Substitutions in a minibinder designed against a bacterial Rieske (2Fe-2S) protein

Target, a bacterial Rieske (2Fe-2S) protein: MVSKGVDLGAVEAFADGAVQRVEAGGRGLVVVRHGDVFYVLRDICPHQGARLSDGQVTGQVAECGLGGEAVLERDGEILVCPWHGWQFDLCTGRSLVDGEKNRVRSYPVRIAAGRVLLELD

Starting minibinder, 93 residues: NDNLEISETEVKQFVQFILTKLIEAKRQGKSKKALAEIAKMHIDDYLREMGILSKKGIRRYKNKFKKIAEENYSDKYKPYANLALNYLEELLQ

Predicted structure:
Amino acid sequence: MVSKGVDLGAVEAFADGAVQRVEAGGRGLVVVRHGDVFYVLRDICPHQGARLSDGQVTGQVAECGLGGEAVLERDGEILVCPWHGWQFDLCTGRSLVDGEKNRVRSYPVRIAAGRVLLELD
Amino acid sequence: NDNLEISETEVKQFVQFILTKLIEAKRQGKSKKALAEIAKMHIDDYLREMGILSKKGIRRYKNKFKKIAEENYSDKYKPYANLALNYLEELLQ
Repeated sequence: MVSKGVDLGAVEAFADGAVQRVEAGGRGLVVVRHGDVFYVLRDICPHQGARLSDGQVTGQVAECGLGGEAVLERDGEILVCPWHGWQFDLCTGRSLVDGEKNRVRSYPVRIAAGRVLLELD
Repeated sequence: NDNLEISETEVKQFVQFILTKLIEAKRQGKSKKALAEIAKMHIDDYLREMGILSKKGIRRYKNKFKKIAEENYSDKYKPYANLALNYLEELLQ
């Protein structure tokens, strides 16, 4: 339902690469912008409760590198916890390590009429 | 305080993290010497935050780090893992 979406603001209010805390639906959330894509997770690391919004985005160590070189891929799609460096896939909320057991709740986000709309249902 | 048991998941998370940071720095054109300093900084912070302060604790951690890096990452990542392992060994001198 479009009417159930929470308006987080204009797309332009979020710089590319932004990692920002918001309060919505009675919970702390982290909003991450990567290009024209937005991600929203609960703003709490499942390890020891750090605010993920105090962290940084990075890429992922690639399993297959070009020419056998060590590389990162998916730049801007991995969120790193500031306390102990736990890494979470922004697309799924799952940690890159043991992601079935170590995950953060993620929420669907859509862009409509230049607004970032969060779905809490 | 070396009484804390560090889980396999905890070590795997840090291996993944340190490799990410070193590869990031390499892409930015940092020298091998600068990469070693970056590894040192992250390891010092990590050991302090985790309370791994004794040589016995550091040796136990280094052995777990080495095993996990070897089991979970191809040889192309070995130069980066070795920067971390070399510093951990230096702390044992």

All structures and binding outcomes described here are computed predictions rather than measurements.

(1) The Lys12Glu variant of the binder is predicted to engage the target about as strongly as the parent sequence, here the starting design. Either side chain, projecting from helix 1, rests against target Val97, although binder Thr9 loses its contact with target Trp86 in the variant. The Val97 contact probably uses the aliphatic stem that lysine and glutamate share, so the terminal charge matters little. The parent sequence is retained.

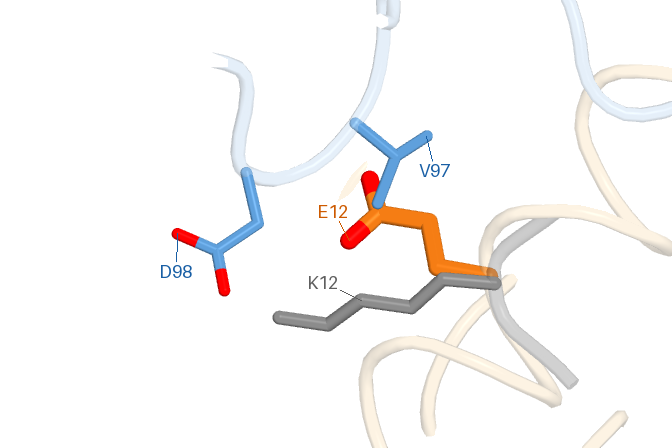
Lys12Glu near target Val97 and Asp98, with the old side chain in gray, the new one in orange and target residues in blue. Each close-up shows one of several predicted models, with close polar atoms joined by dashes; the discussion ignores those that don't recur across predictions.

(2) Introducing Thr9Tyr and Lys12Ile gives a large decline in predicted binding. In the parent sequence, binder Thr9 lies against target Trp86 and hydrogen-bonds to target Asp98, while binder Lys12 meets target Val97. The variant cannot be placed reliably on the target, so its contacts are unknown. A bulky tyrosine or a branched isoleucine may fit this stretch of helix 1 poorly, but their effects cannot be separated. Neither is kept.

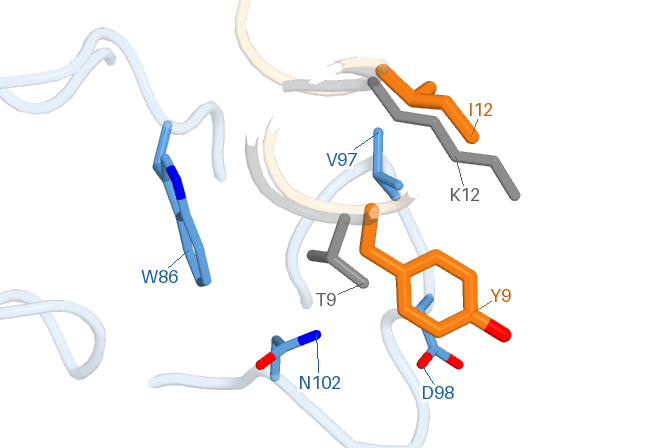
Thr9Tyr and Lys12Ile with target Trp86, Val97, Asp98 and Asn102.

(3) The Gln13Tyr/Thr20Tyr variant looks like a large step backward in predicted affinity. Binder Tyr13 keeps the glutamine's contacts with target Trp86, Ser95 and Val97 and extends to Gly85 and Gln87. Binder Tyr20 stays against target Thr58 and Leu72 and spreads over Gly59 to Val61, exchanging the threonine's hydrogen bond to Gln87 for bonds to Asp75 and the Gly59 backbone. Elsewhere, binder Thr9, Phe17 and Ile23 lose contacts, and binder Glu24 approaches the like-charged target Asp75. The rings may therefore gain their contacts at the expense of how helix 1 sits as a whole. The parent sequence stands.

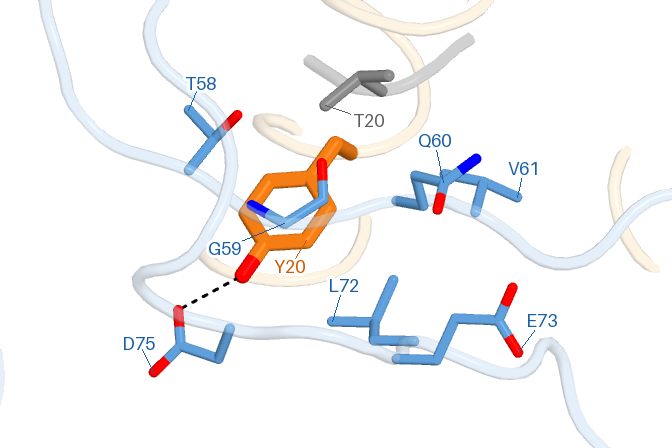
Thr20Tyr with target Thr58, Gly59, Gln60, Val61, Leu72 and Asp75.

(4) Variant Phe17Pro/Lys76Tyr, modelled against the target, shows a large loss in affinity. Binder Phe17 ordinarily covers target Val80 and Gly85, and binder Lys76, in helix 4, touches target Ala70. No dependable bound arrangement emerges for the variant. Proline removes the aromatic ring and lacks the amide hydrogen needed within a helix, making it the likelier cause, although Tyr76 may contribute. Both substitutions are dropped.

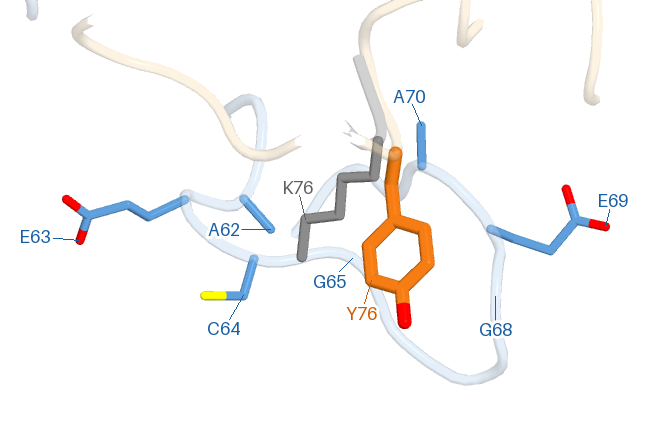
Lys76Tyr with target Ala62 to Gly65 and Gly68 to Ala70.

(5) The Thr9His/Tyr77Met variant is expected to bind about as strongly as the parent sequence. Binder His9 preserves the contact with target Trp86 and the hydrogen bond to Asp98, and also touches Val97 and bonds to Asn102. In helix 4, binder Met77 remains against target Val61 and Ala70 and reaches Glu63, but lacks the tyrosine's hydrogen bond to the Ala62 backbone. Each replacement may preserve enough of the original role, or a gain at one site may offset a loss at the other. Neither is carried forward.

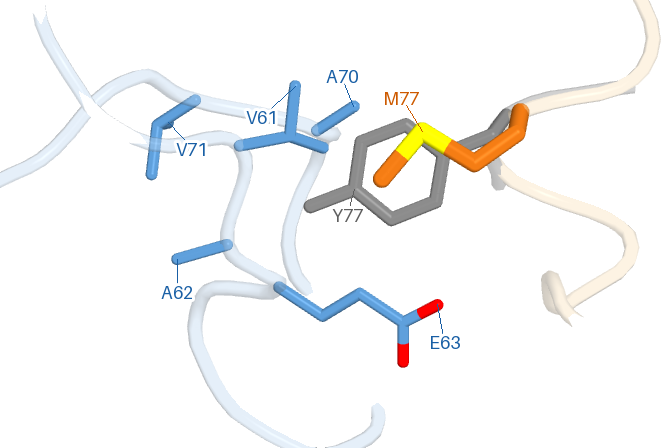
Tyr77Met with target Val61, Ala62, Glu63 and Ala70.

(6) Introducing Glu24Thr produces a decline in computed binding. Binder Glu24, late in helix 1, hydrogen-bonds to target Thr58 and lies along Leu72, whereas threonine only grazes them. Binder Arg27 also loses its contact with target Leu72. Threonine can form hydrogen bonds, but it appears too short to make this one. Glu24 is retained.

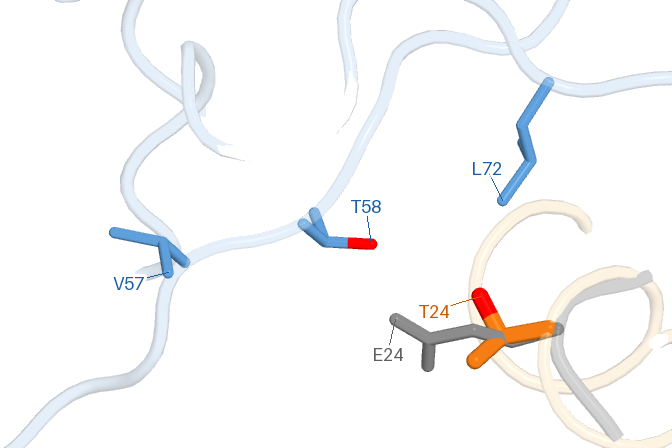
Glu24Thr with target Val57, Thr58 and Leu72.

(7) The Thr20Phe/Lys21Glu variant looks, in the prediction, like a major setback. In the parent sequence, binder Thr20 sits against target Thr58 and Leu72 and hydrogen-bonds to Gln87, while binder Lys21 only brushes target Gln56. The variant's position on the target is too uncertain to assign contacts. Together with variant 3, this suggests that position 20 suits a small hydroxyl-bearing residue better than an aromatic ring, though neither variant changes that position alone. The parent sequence is unchanged.

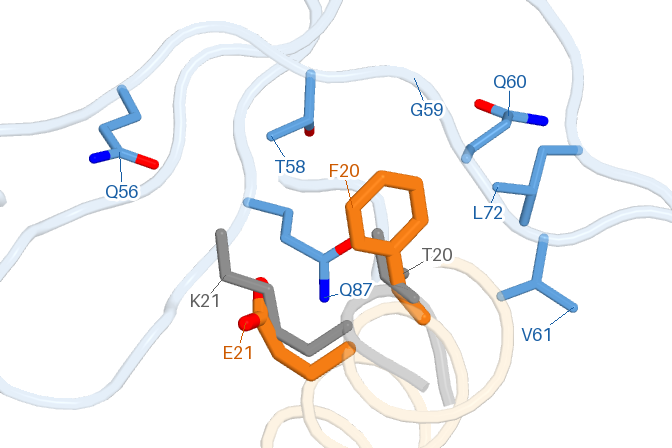
Thr20Phe and Lys21Glu with target Gln56, Thr58, Leu72 and Gln87.

(8) Variant Phe17Gly, assessed against the target, shows a large loss in predicted affinity. The ring that covers target Val80 and Gly85 is gone, and glycine makes only marginal contact with Gly85 and Gln87. Along helix 1, binder Thr9 parts from target Trp86, binder Arg27 parts from target Leu72, and binder Glu24 nears the negative charge of target Asp75. This single substitution isolates the importance of Phe17, which probably acts as a central hydrophobic anchor. Glycine's flexibility may also weaken the helix. Phe17 stays.

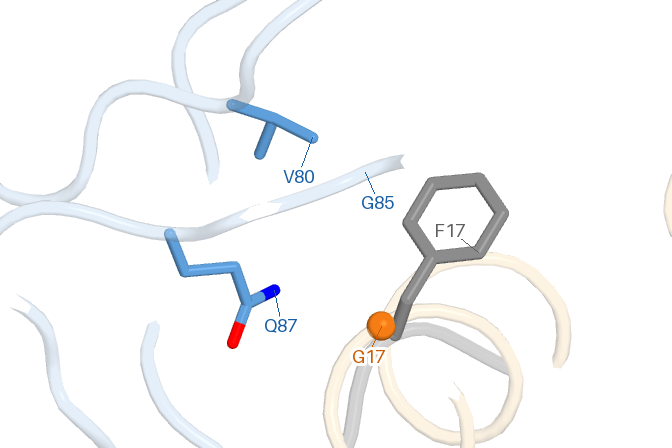
Phe17Gly with target Val80, Gly85 and Gln87.

(9) The Gln13Phe/Phe17Ser variant is predicted to engage the target far less strongly than the parent sequence. It yields no trustworthy complex, so any explanation rests on the original contacts. Phenylalanine cannot reproduce the hydrogen bond from binder Gln13 to target Ser95, and a small polar serine is unlikely to cover target Val80 and Gly85. Given variant 8, losing the ring at position 17 could be sufficient, which leaves the effect of Phe13 unresolved. Both substitutions are discarded.

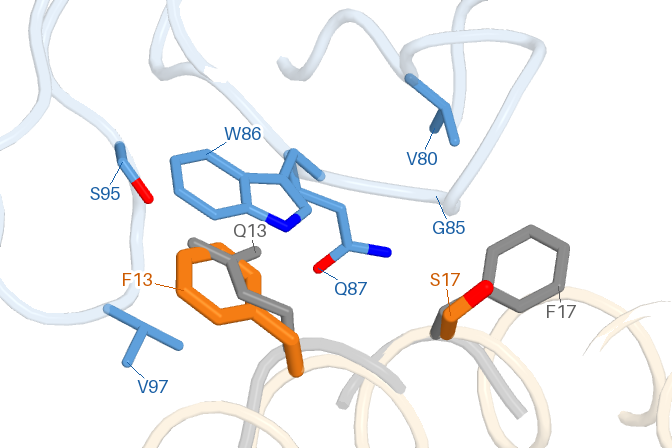
Gln13Phe and Phe17Ser with target Val80, Gly85, Trp86, Ser95 and Val97.

(10) Introducing Phe14Arg gives an improvement in predicted binding. Binder Phe14, in helix 1, has no consistent contact with the target, whereas arginine reaches the backbone of target His84 and hydrogen-bonds to it. Binder Lys12 also gains a salt bridge to target Asp98 and binder Gln16 meets target Val97, while binder Met50 leaves target His84. The benefit plausibly comes from replacing a hydrophobic ring unused at the interface with a polar side chain that can reach the target. Arg14 enters the parent sequence.

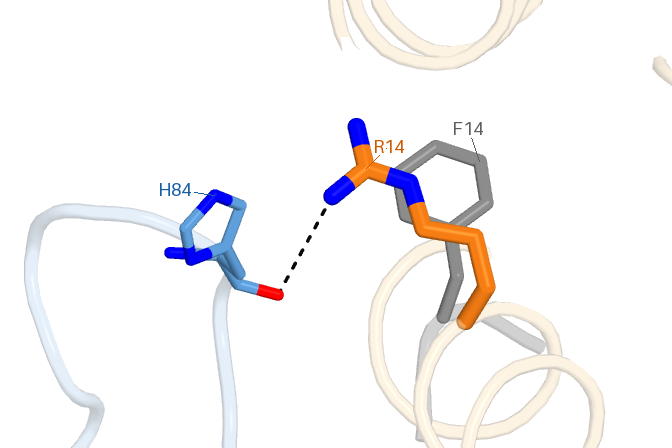
Phe14Arg with target His84.

(11) The Gln13Asn variant looks like a step forward in modelled affinity. Binder Asn13, shorter by a methylene group, still lies against target Trp86 and Val97 but no longer hydrogen-bonds to Ser95. The contacts just gained by binder Lys12 and Gln16 also disappear. These losses do not explain the result, although a compact side chain may simply fit better here. Asn13 is carried forward with Arg14.

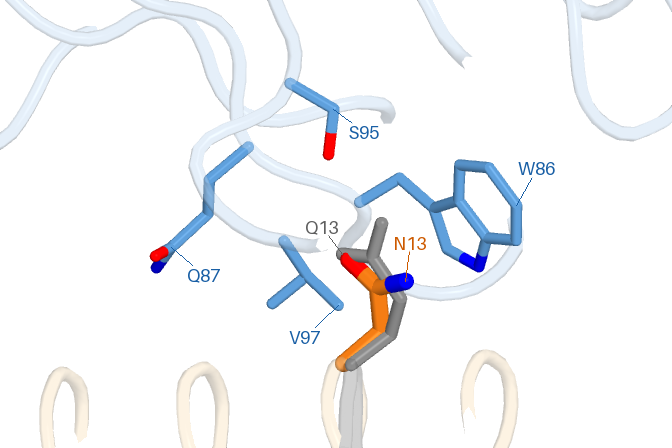
Gln13Asn with target Trp86, Gln87, Ser95 and Val97.

(12) Variant Glu49Ser, modelled against the target, shows essentially no change in affinity. Binder Glu49, in helix 2, leans on target His84, which the shorter serine scarcely reaches. A hydrogen bond between binder Gln16 and target Gln87, present in the current parent sequence, is lost as well. Neither interaction seems to contribute much. The substitution is not adopted.

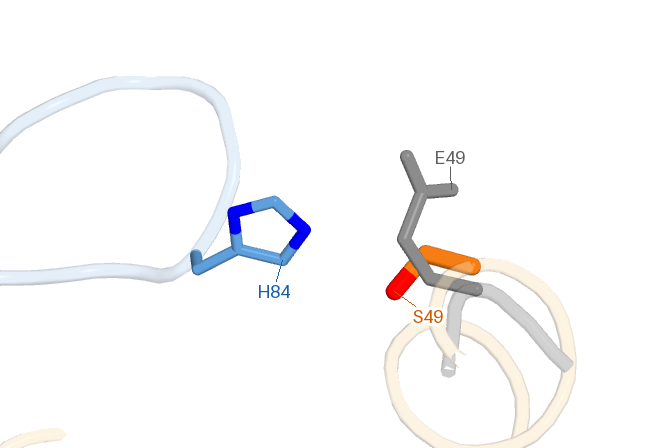
Glu49Ser with target His84.

(13) The Arg14His/Tyr77Ser variant is computed to engage the target about as strongly as the parent sequence. Binder His14 loses the hydrogen bond to the target His84 backbone. Binder Ser77 gives up the tyrosine's contacts with target Val61, Ala62, Ala70 and Val71 and instead hydrogen-bonds to Glu63. The backbone of binder Ser74 also bonds to target Glu63, and binder Lys26 forms a salt bridge with target Glu69. These new polar interactions may compensate for the losses. Arg14 and Tyr77 remain.

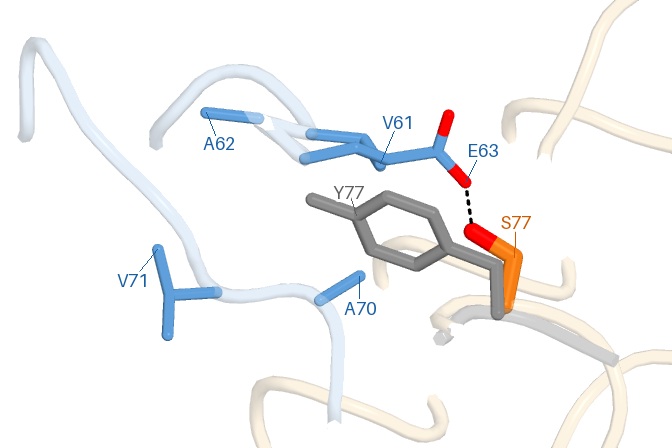
Tyr77Ser with target Val61, Ala62, Glu63, Ala70 and Val71.

(14) Introducing Glu10Tyr brings a steep decline in expected binding. Binder Glu10, early in helix 1, hydrogen-bonds to target His47, whereas tyrosine leaves that residue and settles against Trp86. Other contacts shift, including a new hydrogen bond from binder Asn13 to the target His84 backbone and the loss of one from binder Tyr77 to the target Val71 backbone. The simplest inference is that the carboxylate's pairing with the histidine matters and that aromatic contact nearby cannot replace it. Glu10 is kept.

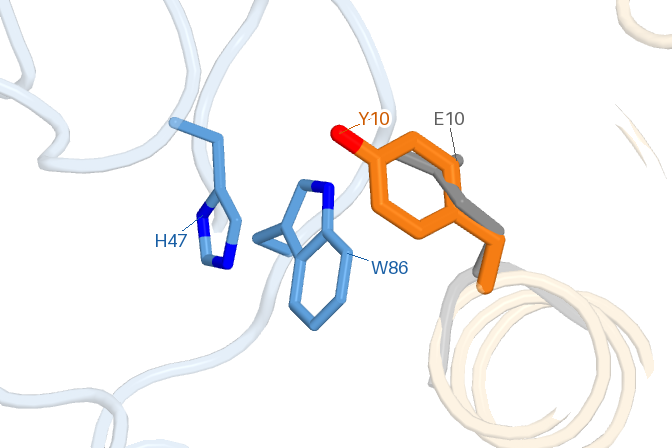
Glu10Tyr with target His47 and Trp86.

(15) The Thr9Lys variant looks like a step backward in predicted binding. Binder Lys9 still touches target Trp86 but hydrogen-bonds to Asn102 instead of Asp98, with no salt bridge to the aspartate despite their opposite charges. The bond from binder Gln16 to target Gln87 is also lost, though variant 12 tolerates that. Losing the Asp98 bond is thus the likelier cause, consistent with its retention by histidine in variant 5. The parent sequence keeps Thr9.

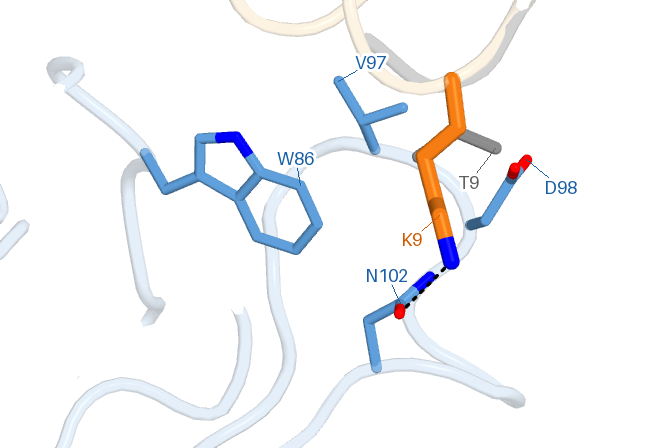
Thr9Lys with target Trp86, Val97, Asp98 and Asn102.

(16) Variant Gln16Leu/Glu49Asp, assessed against the target, shows a gain in predicted affinity. In helix 1, binder Gln16 touches target Val61 and hydrogen-bonds to Gln87; leucine forgoes that bond and nestles among Val61, Gln87 and Leu96. Binder Asp49 has only a glancing contact with target His84, and binder Tyr77 loses its bond to the target Val71 backbone. Because shortening residue 49 is neutral in variant 12, a better hydrophobic fit at position 16 is the more plausible explanation, but neither substitution is tested alone. Both are kept.

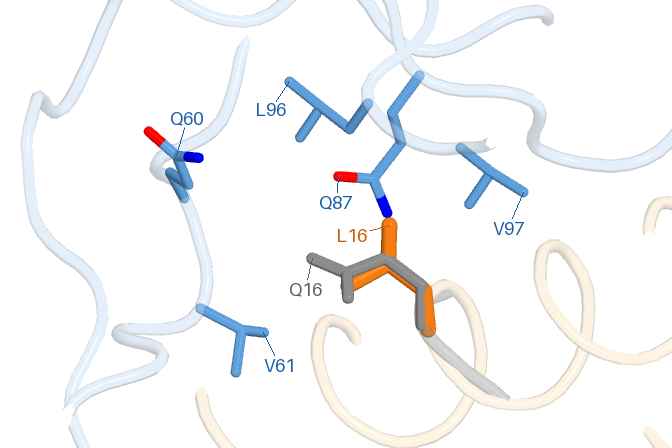
Gln16Leu with target Val61, Gln87, Leu96 and Val97.

The best design overall is variant 16, which combines Gln13Asn, Phe14Arg, Gln16Leu and Glu49Asp. It ranks far above the starting design in predicted binding, and its interface is modelled with confidence.

Final sequence: NDNLEISETEVKNRVLFILTKLIEAKRQGKSKKALAEIAKMHIDDYLRDMGILSKKGIRRYKNKFKKIAEENYSDKYKPYANLALNYLEELLQ

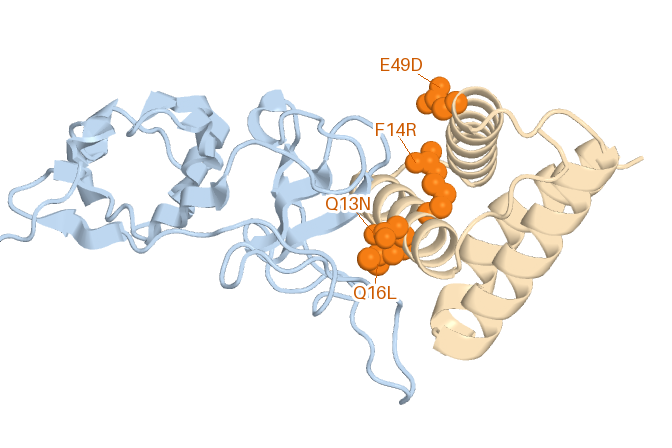
The whole final complex, with the target in pale blue, the binder in pale orange and side chains that differ from the start as orange spheres.

The predictions favor a binder whose helix 1 carries most of the interface. The clearest preferences are for a large hydrophobic ring at position 17, over target Val80 and Gly85, and a glutamate at position 10, bonded to target His47. Binder position 24 benefits from a side chain long enough to hydrogen-bond to target Thr58, and position 9 appears to need one that bonds to target Asp98. A compact asparagine is favored at position 13, beside target Trp86 and Val97, and arginine is preferred to phenylalanine at position 14, near target His84. Evidence from paired substitutions also supports leucine at position 16, against target Val61 and Leu96, and threonine at position 20, bonded to target Gln87.

Helix 4 adds contacts around target Val61 and Ala70, where binder position 77 seems adaptable. Binder position 12 tolerates charge reversal, and position 49 tolerates shortening. The predictions disfavor removing the ring at position 17, tyrosine at position 10, threonine at position 24 and lysine at position 9. Large aromatic residues at positions 9, 13 and 20 are also best avoided, although they appear only alongside other substitutions.